The target is a GNAT family acetyltransferase from Lachnobacterium bovis.

Target sequence: MLSYDDALNLNYYKKTTFTGWMQNMRFKIAKETNENDEDVFHAWIWQGPYIFALAPKDSFLEHFEPFNEDGRRATVDWINTEFEKNPLFYDKKICR

Starting nanobody, numbered sequentially along the chain: EVQLVESGGGLVQAGGSLRLSCVASGIDIDNHGMAWYRQPPGNERDWVATIYSETTRYADSVKGRFTVSRDNAKNTLYLQMNSLEPEDTATYYCWDTRNGIWGQGTLVTVSS

Predicted starting complex, target first:
């Protein structure tokens, strides 16, 4: 599970994205500015093994939160929720 | 295109109740993450409640008083607000977590 402390704080997202994975799930979190000149978190998750640039675009689950501490925590909560509920994100061939 | 239109705001006395609606178009809100935020006069937008995959979450300041829900047939998000207090006075916005879109807001004024 991704913790709130594992994710970058707000200042790092001004210049940096955060990518990672949990088993067969990959994720990316970035700051974007929307059409209303508002900063948001944009998050993607997809099934591995593809890096973000190579993943099929229609395979992304996407999520947006306001760019503040509440939004940062909600983004982490979303990633963990999707990981827990989707068996395709687990390494199904790890057995025996 | 995604559009969110809030309604149901107004003037209400402390202790009263109000139900806000957010009608979505351009998306199907079924299994979609939706949230309510509020902006008190002169302040930043604060998180109020989220509904995602039948799970609901609430800010501590509203827990037990507010209930978020949705009607998928009407593509509408609701916020039932009970036991309203003057500090609940704010413009209430719905937020679409899938597309990162705000509604235009609906003003709630709670008088003492």
């Amino acid at each position: 599970m991704l913790s709130y402390d594992d994710a970058l704080n707000l200042n790092y997202y001004k210049k940096t994205t955060f990518t990672g994975w949990m088993q067969n799930m990959r994720f990316k979190i970035a700051k974007e500015t929307n059409e209303n000149d508002e900063d948001v978190f944009h998050a993607w998750i997809w099934q591995g093994p593809y890096i973000f640039a190579l993943a099929p675009k229609d395979s992304f689950l996407e999520h947006f939160e306001p760019f503040n501490e509440d939004g940062r925590r909600a983004t982490v909560d979303w990633i963990n929720t999707e990981f827990e509920k989707n068996p395709l994100f687990y390494d199904k061939k790890i057995c025996r | 295109e995604v559009q969110l239109v809030e309604s149901g705001g107004g003037l209400v006395q402390a202790g009263g109740s109000l139900r806000l609606s957010c009608v979505a178009s351009g998306i199907d809100i079924d299994n979609h993450g939706m949230a309510w935020y509020r902006q008190p006069p002169g302040n930043e937008r604060d998180w109020v409640a989220t509904i995602y995959s039948e799970t609901t979450r609430y800010a501590d300041s509203v827990k037990g008083r507010f209930t978020v829900s949705r009607d998928n047939a009407k593509n509408t998000l609701y916020l039932q607000m009970n036991s309203l207090e003057p500090e609940d006075t704010a413009t209430y916005y719905c937020w679409d977590t899938r597309n990162g879109i705000w509604g235009q807001g609906t003003l709630v004024t709670v008088s003492s």

All structures and outcomes here were computed rather than measured, with changes in binding reflecting how a prediction model scored each variant's interface.

## Design 1: R57->M and G100->M

With R57->M in CDR2 and G100->M in CDR3, predicted binding was much weaker than for the starting nanobody. R57 had formed a salt bridge with D77 on a target helix, while G100 only grazed the target's N34 and F64. Methionine cannot supply that charge, but the variant had no reliable pose, and either substitution could have contributed.

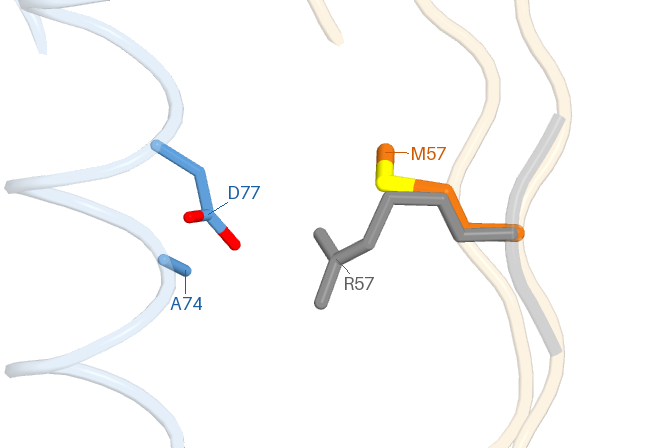
R57->M overlaid on the earlier pose near target A74 and D77, with the old side chain gray, the new one orange and target residues blue. In every panel, a dashed line is a polar contact in that particular model; the text counts only contacts that most of the models share.

## Design 2: Y52->P

Y52->P in CDR2 underperformed the starting nanobody in silico. The tyrosine had rested against the target's helical W78, T81 and E82, hydrogen bonding to W78 and E82. Proline offers neither an aromatic face nor a hydroxyl and restricts the backbone, which may explain the uncertain docking.

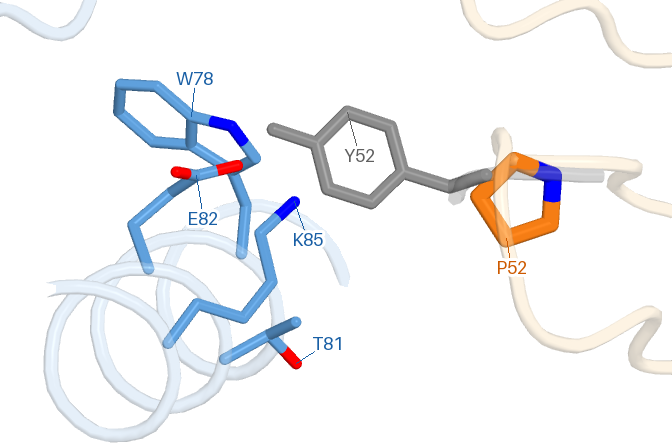
Y52->P beside target W78, T81, E82 and K85.

## Design 3: T97->G and N99->Y

The CDR3 pair T97->G and N99->Y improved the modelled interface, and this design became the current lead. Glycine gave up threonine's packing against target H63 but kept the backbone hydrogen bond to F64 on the target's strand. Y99, like the asparagine, only brushed F64, and the binder's Y52 lost its hydrogen bond to W78. These contacts did not explain the gain, and neither substitution was tested alone.

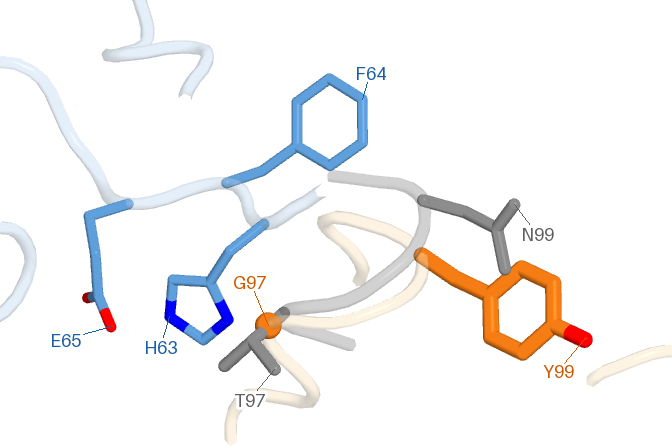
T97->G and N99->Y with target H63, F64 and E65.

## Design 4: Y52->P

Applied to the current lead, Y52->P was predicted to be severely damaging. The tyrosine had still been lying against target W78 and T81, and without it the model again could not place the nanobody reliably. The altered CDR3 apparently did not compensate for losing the ring.

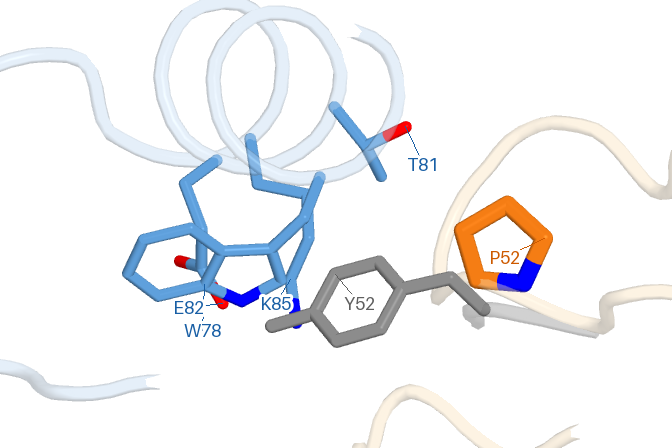
Y52->P overlaid on the earlier pose near target W78, T81 and E82.

## Design 5: N31->I and G97->L

Combining N31->I in CDR1 with G97->L made the modelled interface deteriorate sharply. N31 had made only glancing contact with target K85, whereas G97 held the backbone bond to F64. Leucine might have crowded that close approach, though with paired substitutions and no dependable pose, this remained an inference.

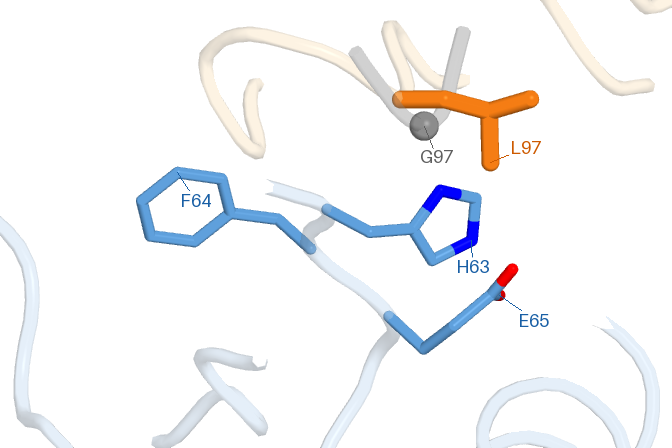
G97->L next to target H63, F64 and E65.

## Design 6: R57->M

On its own, R57->M was far inferior to the current lead by the score. The arginine had packed against target D77, formed a salt bridge with it and hydrogen bonded to target Y4. Methionine is similarly long and flexible but uncharged, so the loss of a credible pose suggested that the positively charged tip was what mattered.

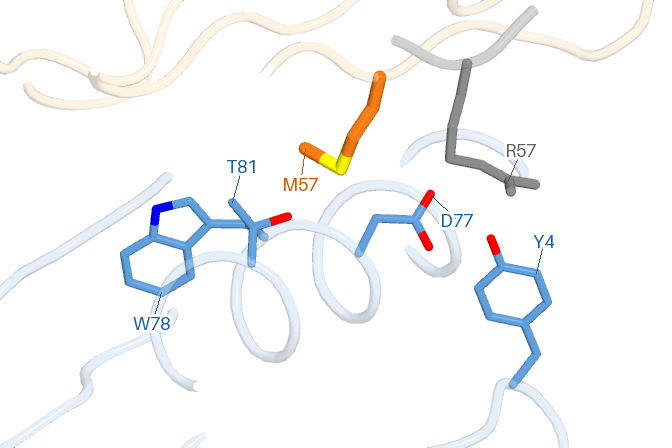
R57->M with target Y4, D77, W78 and T81.

## Design 7: G97->W

Predicted binding became much weaker with G97->W, and the docking was uncertain. Glycine had bonded to target F64 through its backbone alone. Such pairing brings two main chains close together, and there was probably too little room for an indole ring.

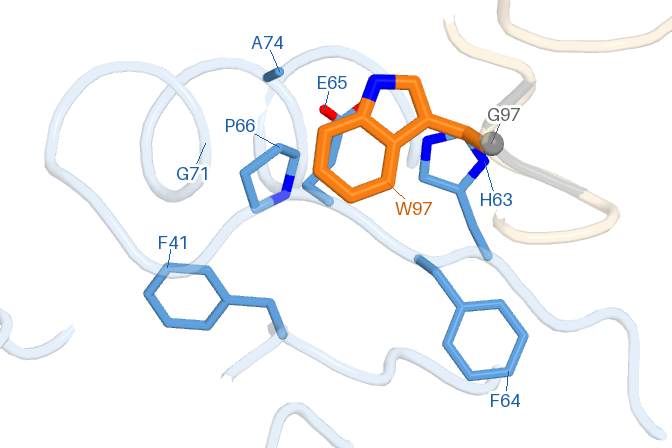
G97->W overlaid on the earlier pose near target H63, F64, E65 and P66.

## Design 8: Y52->D

Y52->D underperformed the current lead by a wide margin in silico, yielding no trustworthy pose. It replaced the ring covering target W78 and T81 with a short, negatively charged side chain. Besides sacrificing packing, this may have brought repulsion from the target's nearby D77 and E82.

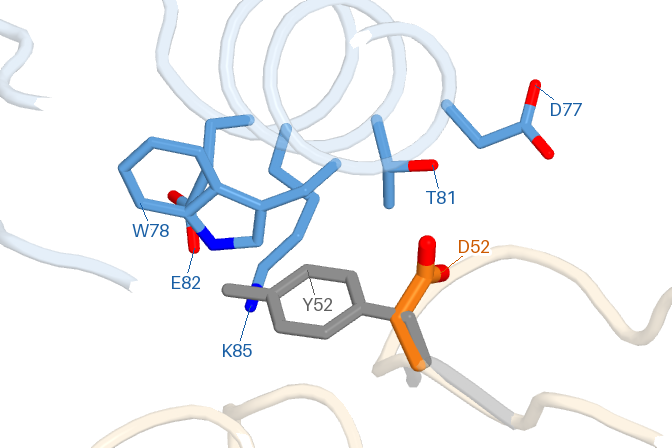
Y52->D overlaid on the earlier pose near target D77, W78, T81 and E82.

## Design 9: G33->S and G97->D

Together, G33->S in CDR1 and G97->D were predicted to be highly damaging. G33 had sat at the fringe of target H63, and G97 had been bonded to the F64 backbone. Adding side chains to both glycines, one of them charged, may have obstructed the approach to the strand, but no reliable pose emerged to show how.

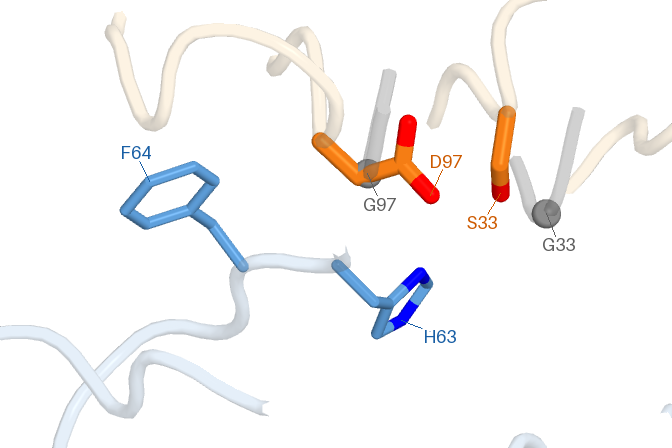
G33->S and G97->D beside target H63 and F64.

## Design 10: G97->Y and R98->S

The modelled interface deteriorated greatly with G97->Y and R98->S in CDR3. R98 had only skimmed the target from L61 to F64, next to the backbone bond made by G97. The unresolved docking echoed the tryptophan result and pointed to bulk at 97, although the serine could also have played a part.

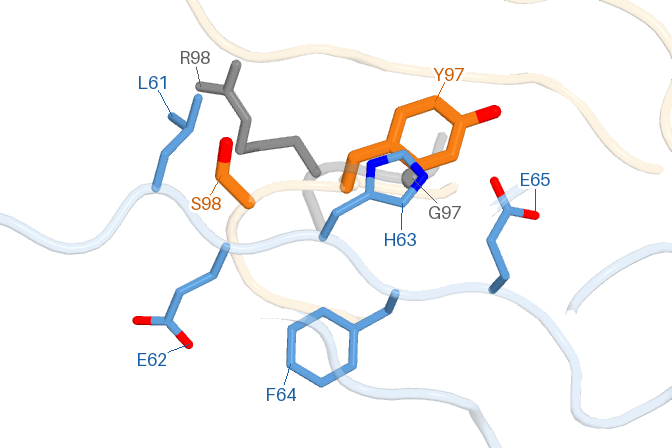
G97->Y and R98->S along target L61 to E65.

## Design 11: Y52->S

Y52->S left predicted binding much weaker than in the current lead. Serine kept a hydroxyl but was presumably too short to cover target W78 and T81 as tyrosine had, and the model found no convincing pose. As with proline and aspartate, the missing ring was the likely cause.

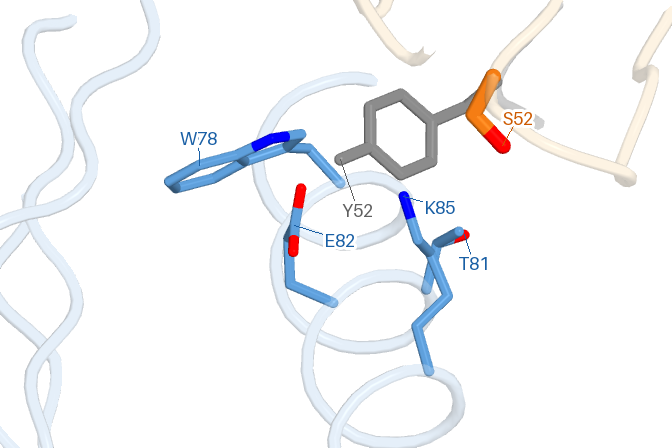
Y52->S overlaid on the earlier pose near target W78, T81 and E82.

## Design 12: Y52->F

Y52->F outperformed the current lead in silico and took its place. Where tyrosine had packed against target W78 and T81, phenylalanine also reached A74 and D77. The only chemical change was removal of the hydroxyl, so the plain hydrophobic ring seemed to settle better along this helix.

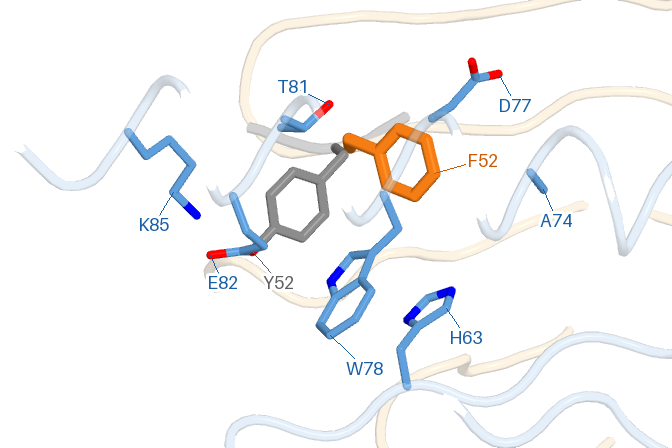
Y52->F with target A74, D77, W78 and T81.

## Design 13: R57->H and G97->F

The design carrying R57->H and G97->F was far inferior by the score and could not be docked with confidence. Histidine is shorter than arginine and mostly neutral, a poor replacement in the salt bridge to target D77. Phenylalanine added bulk at the backbone bond to target F64. Either change might have been enough.

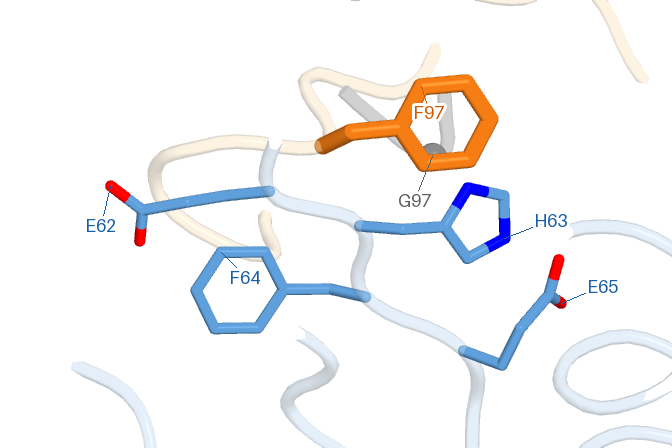
G97->F near target E62, H63, F64 and E65.

## Design 14: F52->Y and T55->I

Predicted binding was weaker with F52->Y and T55->I in CDR2. The restored tyrosine hydrogen bonded to target E65 and the A74 backbone and still packed against D77 and W78, but no longer against A74 or T81. I55, like threonine, made only marginal contact with T81, and the binder's framework W47 gained a backbone hydrogen bond to target D70. The added bonds brought no net benefit, consistent with the earlier preference for phenylalanine, though isoleucine's effect was not isolated.

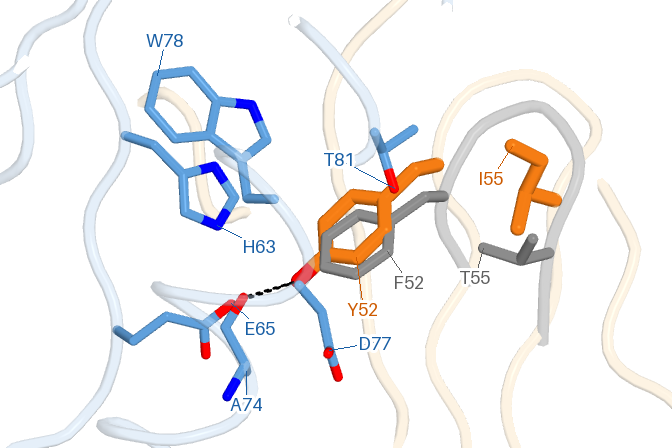
F52->Y and T55->I with target E65, A74, D77, W78 and T81.

## Design 15: R57->E and R98->Y

R57->E with R98->Y caused a steep deterioration of the modelled interface, leaving no dependable pose. Glutamate put a negative charge where arginine had paired with target D77, probably turning attraction into repulsion. R98 had only lightly contacted target L61 to F64, and the effect of tyrosine there could not be separated out.

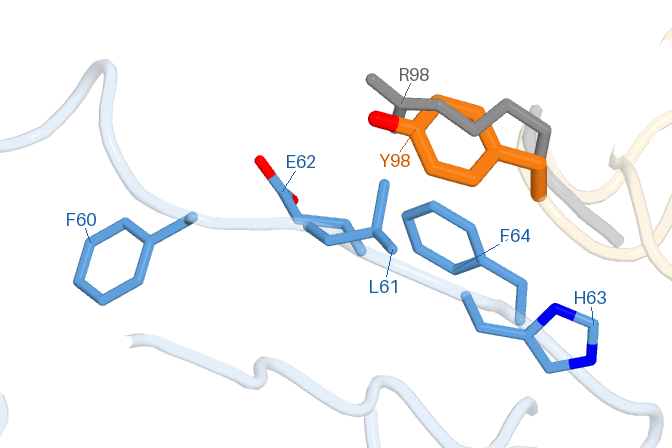
R98->Y overlaid on the earlier pose along target F60 to F64.

## Design 16: R57->Y and W95->V

Pairing R57->Y with W95->V in CDR3 was predicted to be very damaging. Tyrosine could not form the salt bridge with target D77. W95 had hydrogen bonded to the target's F64 backbone and lain across F64, E65 and P66, whereas valine is much smaller and has no side-chain donor. Both losses were plausible reasons for the uncertain docking.

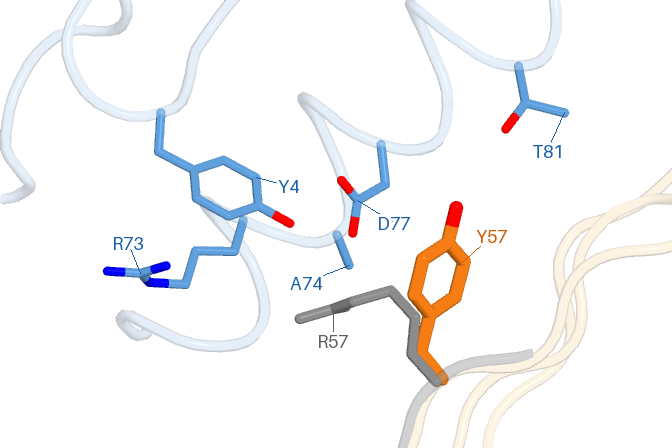
R57->Y overlaid on the earlier pose near target Y4, A74, D77 and T81.

## Design 17: S53->W and G100->A

With S53->W in CDR2 and G100->A, the design was superior by the score and became the current lead. S53 had been only just in reach of target K85, while tryptophan packed against that lysine and hydrogen bonded to E82. The binder's neighboring E54 gained a salt bridge with K85. A100 packed against target F64, which glycine had merely grazed. Both sites gained contacts, so neither substitution could take sole credit.

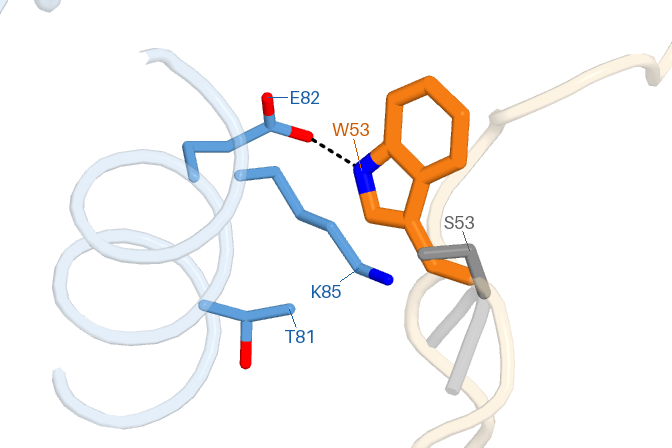
S53->W beside target T81, E82 and K85.

## What the predictions favored

The best design overall carried Y52->F, S53->W, T97->G, N99->Y and G100->A. Its modelled interface was confident and far superior to the starting one by the score.

Final nanobody: EVQLVESGGGLVQAGGSLRLSCVASGIDIDNHGMAWYRQPPGNERDWVATIFWETTRYADSVKGRFTVSRDNAKNTLYLQMNSLEPEDTATYYCWDGRYAIWGQGTLVTVSS

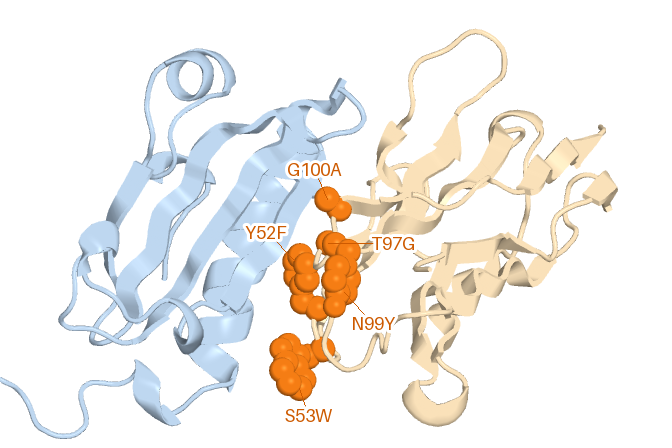
The final complex, with the target pale blue, the binder pale orange and side chains that differ from the start as orange spheres.

Along the target's helix, the predictions favored an aromatic ring at binder position 52, preferably phenylalanine, against A74, D77, W78 and T81, and arginine at 57 to pair with D77. Both preferences were supported by single substitutions. Further along, the best design used W53 and E54 to engage the target's E82 and K85.

Along the target's strand, the favored arrangement was glycine at binder position 97, bonded to the F64 backbone, with W95 covering F64 to P66 and a small alanine at 100 against F64. The binder's framework Y37 and W102 rested on target P66, and W47 on D70, though these were never varied.

The predictions argued against losing the ring at 52, removing or reversing the charge at 57, and placing bulky or acidic residues at 97. Threonine at 97 had kept the backbone bond, and among the unfavorable replacements there, only tryptophan was tested alone.